The surface covered by this antibody Fv combined helices bearing aromatic side chains, largely hydrophobic strands and neighbouring loops, with arginines among them. It belonged to a DUF4170 domain-containing protein from Pseudomonadota.

Target sequence: MSKSTSSPESAPQLLHLVFGGELKTLNGHEFREPDSLDVVGIFPDYPSAYAAWKSAAQRSVDNAMMRYFVVPLHRMLDFSQPTTAAT

Starting design: VH: EVQLVESGAEVKKPGSSVKVSCMASGGTDDDYEDSWVRQAPGQGLEWMGGIINYVDFPNYAQKFQGRVTITADASTSTVYMELSSLRSEDTAVYYCARAYLDLLIDLHNINFEVWGQGTTVTVSS VL: QSALTQPASLSGSPGQSITISCSGSSSDTRLLKYVSWYQQHPGKAPKLIIYDINKRPSGVSDRLSGSKSGTTASLTISGLQAEDEADYYCSSVNLDNQVVFGGGTKLTVL

Predicted starting complex, target first:
Amino acid sequence: MSKSTSSPESAPQLLHLVFGGELKTLNGHEFREPDSLDVVGIFPDYPSAYAAWKSAAQRSVDNAMMRYFVVPLHRMLDFSQPTTAAT
Amino acid sequence: EVQLVESGAEVKKPGSSVKVSCMASGGTDDDYEDSWVRQAPGQGLEWMGGIINYVDFPNYAQKFQGRVTITADASTSTVYMELSSLRSEDTAVYYCARAYLDLLIDLHNINFEVWGQGTTVTVSS
Amino acid sequence: QSALTQPASLSGSPGQSITISCSGSSSDTRLLKYVSWYQQHPGKAPKLIIYDINKRPSGVSDRLSGSKSGTTASLTISGLQAEDEADYYCSSVNLDNQVVFGGGTKLTVL
Repeated sequence: MSKSTSSPESAPQLLHLVFGGELKTLNGHEFREPDSLDVVGIFPDYPSAYAAWKSAAQRSVDNAMMRYFVVPLHRMLDFSQPTTAAT
Repeated sequence: EVQLVESGAEVKKPGSSVKVSCMASGGTDDDYEDSWVRQAPGQGLEWMGGIINYVDFPNYAQKFQGRVTITADASTSTVYMELSSLRSEDTAVYYCARAYLDLLIDLHNINFEVWGQGTTVTVSS
Repeated sequence: QSALTQPASLSGSPGQSITISCSGSSSDTRLLKYVSWYQQHPGKAPKLIIYDINKRPSGVSDRLSGSKSGTTASLTISGLQAEDEADYYCSSVNLDNQVVFGGGTKLTVL
């Protein structure tokens, strides 16, 4: 008896942007050098974005003011509601 | 206002598994991470892991890697934690807790804004 | 032992101020970049009282304040009241994206 255990990869690409920079203050959103941000990249899914974020955060461990973000870029490319199947 | 309601108390034998559920009531458009945090009698809080609502990619505490499984069911607004190979040291209250995420996800900064009432799991022979 | 060190217990008299410390180890420089604090009354779930080092959620008294200096965060409670008697936990995220709680401080108001 075969048992279907997989969910097919039918979900669209979940593009995520990873970027960071040195903040002026930790609890603000202003960067000290906004012309020199570290744009790590755009990734096809969250696991690959997470790996990139973690690597960037660890490489910058000695700078307490460095802050890296993961941006769910796919939501900005969607001209409709985020998934209509939400329950 | 979102509320997190956990499943009822469990009494388990050593070597078995337990699966605790956490159901959210009250909807939100925000993204979030749901985590499990336990507290043994007379002890402090211990994070076990968490999962972001729109990805099947749980993040587990190193201590529990290999024994804990965290899953989510978006259709029922429920997150689950299963802990296997139970020992008497796993006797604790198990809380679910929600951290809301901004449009810019900041994994350096996780704040648990909503908590379940806690589920007591007792492991005894 | 937690990587975040808190005093096990503290006490104060009604109307006074008390400060609860939370110190990170020097081996994890990302610990306490951001810090949050939780209050837990007996038999109850924890409640977020401070986030982003020094911000209060809606509904949290302005008698509670947070600060950080170096690898030490502080929670200060001014004008102590009986309702402040609780356990207090600091929390932060370490280099491995793991959530860490301090060991907790039992605050007694006498």

Binder residues are marked HC (heavy chain) or LC (light chain), and unmarked residues belong to the target. Numbering is sequential along each chain. All structures and outcomes were computed predictions, and none was confirmed by experiment.

The first mutant combined HC Y54V and HC H108W. The tyrosine, in CDR-H2, had hydrogen-bonded to H16 and rested against H74, while the histidine, in CDR-H3, lay against W53. Predicted binding was greatly reduced, and no reliable pose emerged. Valine may have been too short or tryptophan too bulky, but their effects could not be separated.

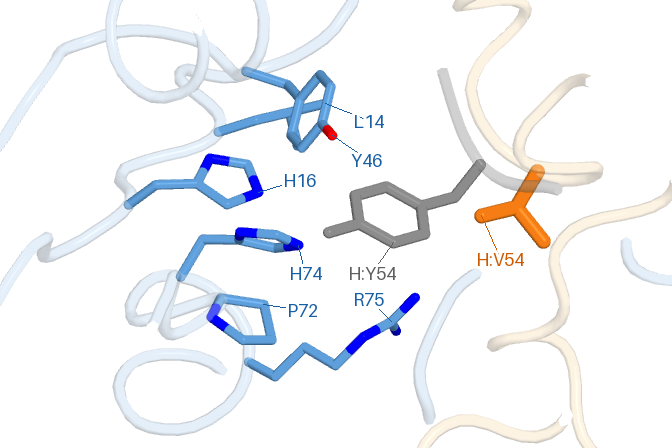
HC Y54V overlaid on the earlier pose near target H16 and H74, with the old side chain gray, the new one orange and target residues blue. The close-ups each come from a single predicted structure, whose polar contacts are dashed; some don't hold up in repeat predictions, and the text doesn't count them.

Next came HC D31I with LC R30H. The CDR-H1 aspartate had formed a salt bridge with R75, and the CDR-L1 arginine had hydrogen-bonded to A57 and S60 and touched V61. The pair was predicted to improve binding and was carried forward. Isoleucine settled against P72 and R75, whereas histidine only grazed V61. HC D29 gained a backbone hydrogen bond to R75, HC L103 reached P72, and HC L104 traded V71 for F19. Better nonpolar packing around P72 was a plausible cause, although neither change was tested alone.

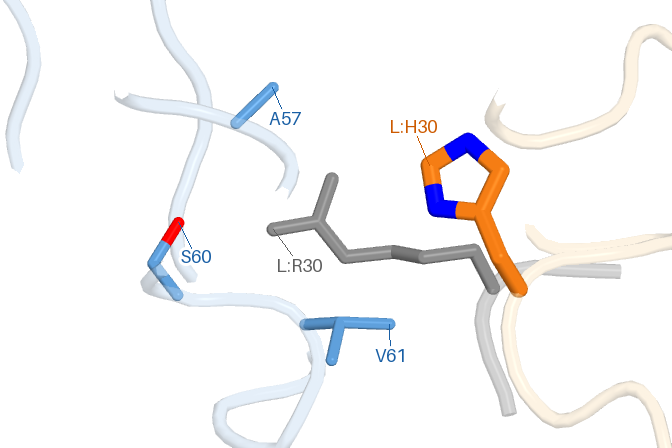
LC R30H beside target A57, S60 and V61.

HC D106G and HC L107I altered neighbours in CDR-H3. The aspartate had paired with R67 and touched F69, and the leucine had leaned on Y50 and W53. This mutant was a much poorer predicted binder than the best design so far. Glycine merely brushed Y68 and V70, and isoleucine made no lasting contact. Added flexibility next to a beta-branched residue may have unsettled the loop.

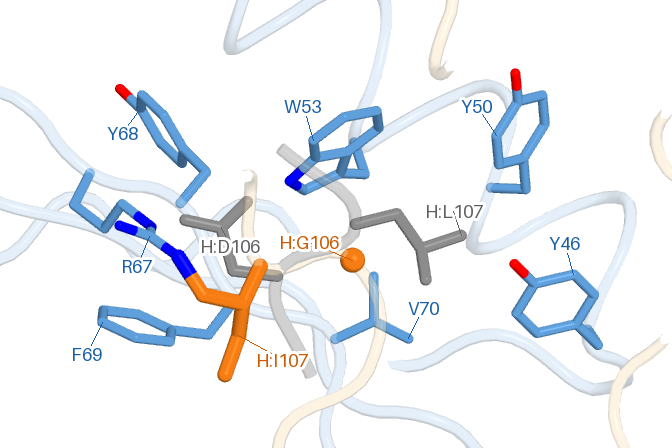
HC D106G and HC L107I near target Y50, W53, R67 and F69.

Another mutant joined HC I52R in CDR-H2 to HC L103T in CDR-H3, replacing side chains that had contacted Y46 and P72, respectively. Predicted binding fell sharply. Arginine still met Y46 and added a hydrogen bond, but threonine scarcely reached V70 and P72, and LC contacts with L26 were lost. Polar groups probably suited these hydrophobic contacts poorly.

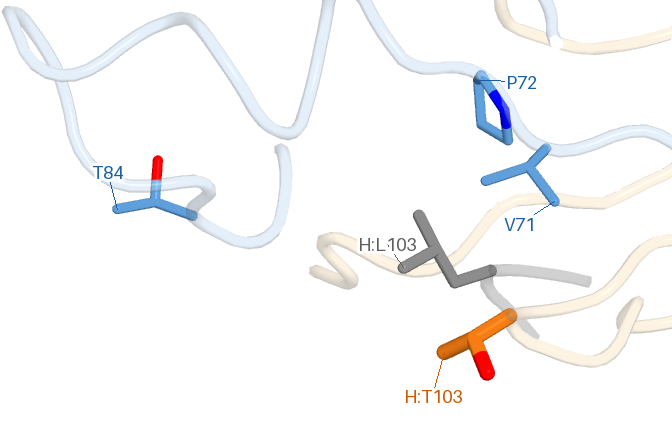
HC L103T beside target V71 and P72.

HC Y54N and HC D106W replaced the tyrosine contacting H16 and H74 and the aspartate contacting R67 and F69. Together they were predicted to impair binding severely. The Fv could not be placed with confidence, so losing one aromatic side chain and crowding in another were only possible explanations.

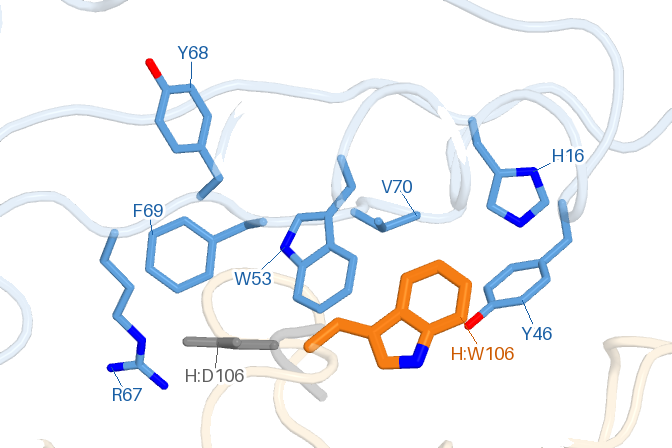
HC D106W overlaid on the earlier pose near target W53, R67 and F69.

HC I105K changed a CDR-H3 residue that had shared a backbone hydrogen bond with V70 and nestled against V70 and P72. The result was a far poorer predicted binder, with no dependable pose. Lysine could in principle make the same backbone bond, which suggested that its charged, flexible side chain was unsuited to this nonpolar strand.

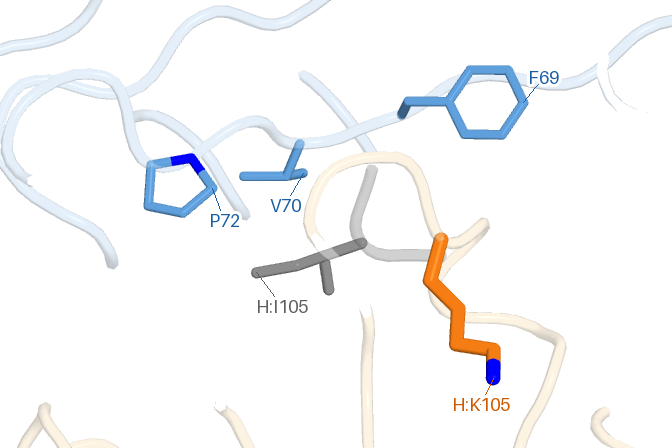
HC I105K near target F69, V70 and P72.

HC D106E lengthened the acidic side chain facing R67 and F69 by one methylene group. Predicted binding was reduced. Glutamate kept F69 but hydrogen-bonded to target H29 instead of pairing with R67, and contacts with P72 and L26 were lost elsewhere. Since the charge was the same, length and fit seemed to matter here.

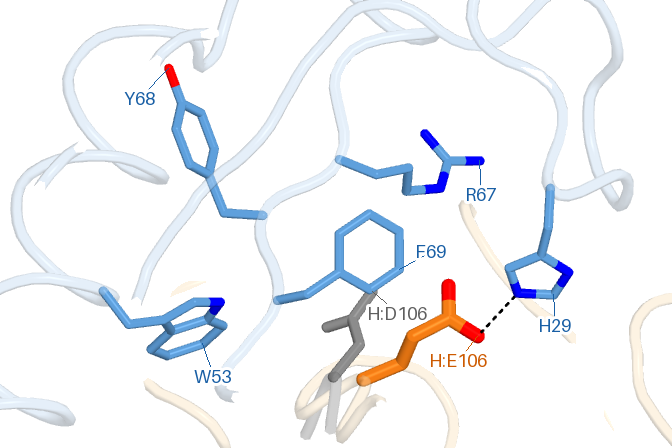
HC D106E among target H29, R67 and F69.

HC L107P replaced the leucine lying against Y50 and W53. It gave a better predicted binder and became the best design so far. Proline kept both aromatic partners, while HC Y54 gained Y46 and HC V55 gained P47. The salt bridge from HC D106 to R67 disappeared, so it was apparently dispensable in this setting. Proline stacks well on aromatic rings and restricts the backbone, and it may have held the loop in a favorable shape.

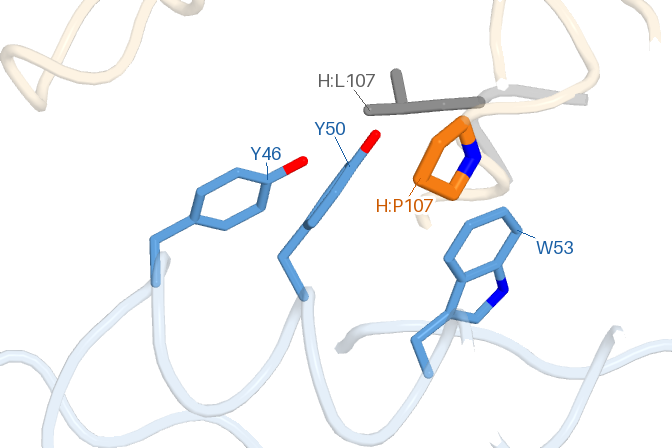
HC L107P beside target Y46, Y50 and W53.

HC L104I was then paired with LC I53F. The CDR-H3 leucine had contacted F19 and F69, and the CDR-L2 isoleucine had only skimmed N27. The combination was predicted to impair binding. Phenylalanine gained packing against L26 and N27, but the new isoleucine exchanged F19 for V71. Losing F19 may have outweighed the added LC contact.

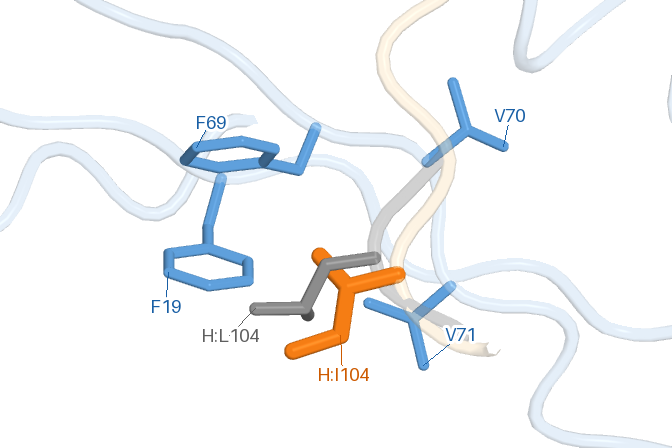
HC L104I near target F19, F69 and V71.

HC I105K was tried again, now with the proline nearby, removing the isoleucine that sat against V70 and P72. Predicted binding was again greatly reduced, and the pose was uncertain. The altered loop appeared no more able to accommodate lysine.

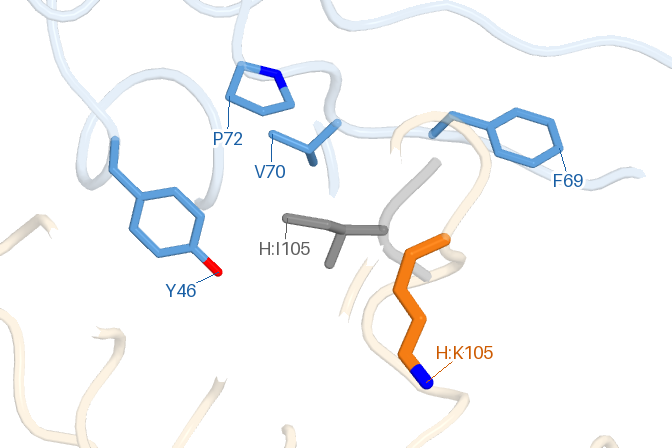
HC I105K with target Y46, F69, V70 and P72.

In CDR-L3, LC N94D changed a residue without a consistent target partner, and LC N97T changed one that had hydrogen-bonded to Y50 and touched W53. Predicted binding was essentially unchanged, and neither was kept. Aspartate stayed unengaged, while threonine preserved both contacts and also leaned on Y50, its hydroxyl presumably standing in for the amide.

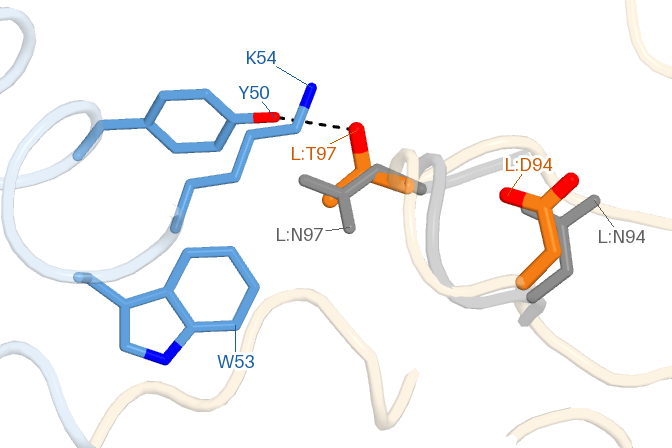
LC N94D and LC N97T with target Y50, W53 and K54.

HC Y54F and HC F57V both lay in CDR-H2. The tyrosine had hydrogen-bonded to H16 and also touched L14, Y46 and H74, while the phenylalanine had covered Y46, P47 and Y50. This was a much poorer predicted binder, lacking a trustworthy pose. The missing hydroxyl, the missing ring over the helix, or both could have been responsible.

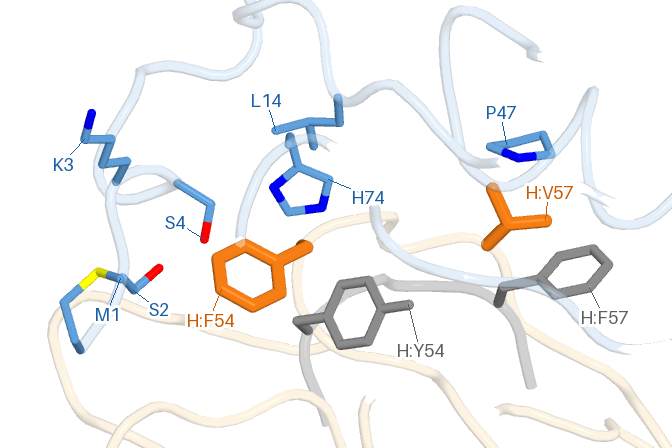
HC Y54F and HC F57V with target L14, P47 and H74.

LC N97T was also made alone, replacing the asparagine at Y50 and W53. Predicted binding stayed about level, and the change was not adopted. Threonine again held the hydrogen bond and touched both rings, suggesting that either small polar side chain could serve.

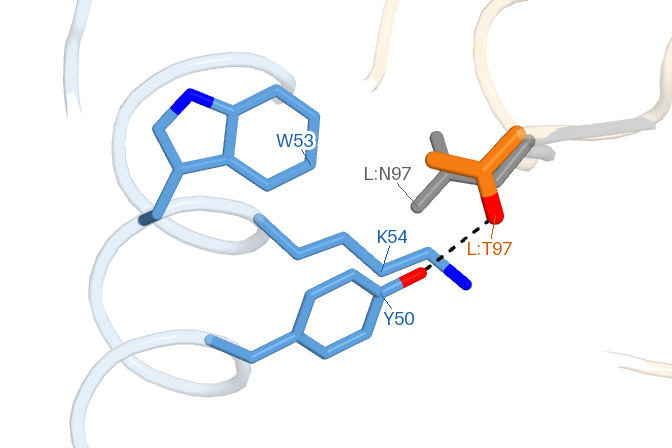
LC N97T beside target Y50, W53 and K54.

HC D106L and LC L95T replaced an aspartate resting on F69 and a CDR-L3 leucine touching Q58 and V61. They were predicted to impair binding strongly. No convincing pose remained, so contacts could not explain the loss or assign it to either change.

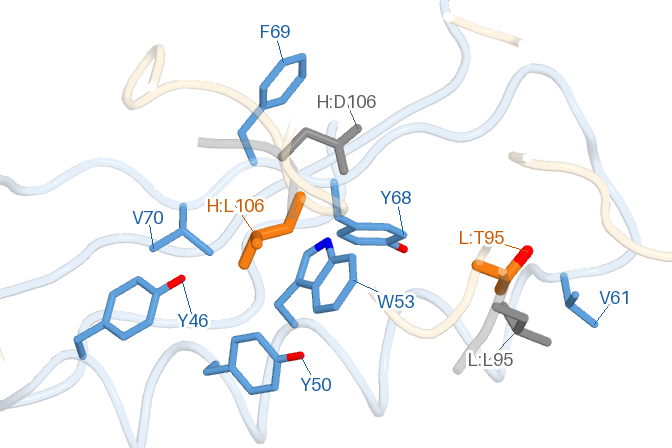
HC D106L and LC L95T with target W53, V61 and F69.

HC I31W enlarged the CDR-H1 side chain seated against P72 and R75. Predicted binding dropped steeply. Tryptophan retained only P72. Although HC D30 gained a salt bridge to R75, HC D29 lost its bond there, and HC Y54 lost packing against L14 and H16. The bulky ring probably disturbed the neighbouring contacts.

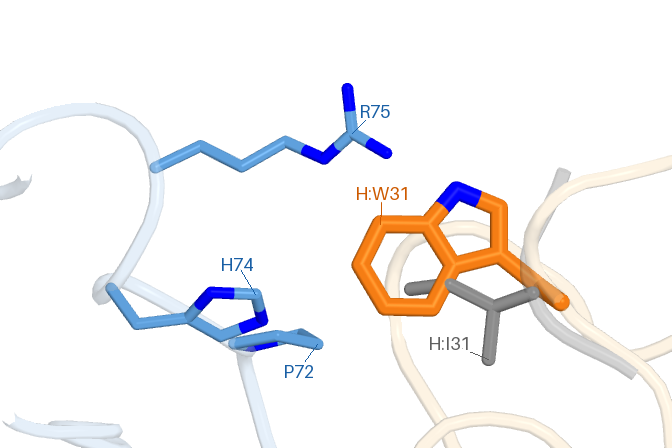
HC I31W near target P72, H74 and R75.

The best design overall carried HC D31I, HC L107P and LC R30H, and was a far better predicted binder than the start.

Final design: VH: EVQLVESGAEVKKPGSSVKVSCMASGGTDDIYEDSWVRQAPGQGLEWMGGIINYVDFPNYAQKFQGRVTITADASTSTVYMELSSLRSEDTAVYYCARAYLDLLIDPHNINFEVWGQGTTVTVSS VL: QSALTQPASLSGSPGQSITISCSGSSSDTHLLKYVSWYQQHPGKAPKLIIYDINKRPSGVSDRLSGSKSGTTASLTISGLQAEDEADYYCSSVNLDNQVVFGGGTKLTVL

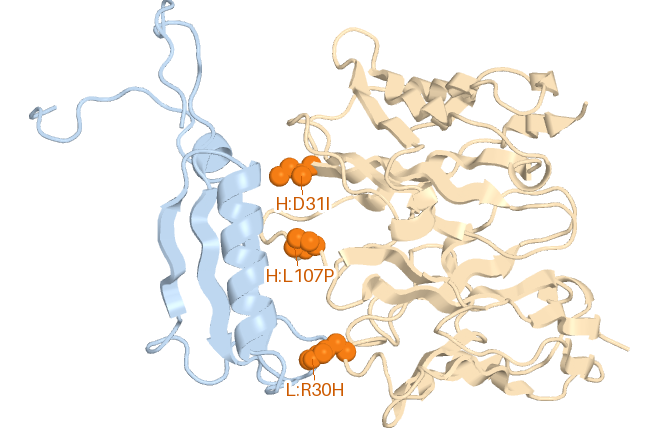
The final complex, with the target pale blue, the binder pale orange and side chains differing from the start as orange spheres.

The predictions favored closely fitted, mostly nonpolar packing centred on CDR-H3: leucine at HC 104 against F19 and F69, isoleucine at HC 105 along V70 and P72, and proline at HC 107 against Y50 and W53. Aspartate remained preferred at HC 106, although only glutamate was compared with it in isolation. Around this core, they favored a medium-sized hydrophobic residue at HC 31 and, judging from paired changes, keeping HC I52, HC Y54 and HC F57 over the surface around Y46 and H16. LC H30 and LC L95 covered V61, and LC 97 accepted asparagine or threonine as a hydrogen-bond partner for Y50. The predictions argued against lysine at HC 105, a longer acid at HC 106 and tryptophan at HC 31, and against gaining a hydrogen bond or salt bridge at the expense of the surrounding packing.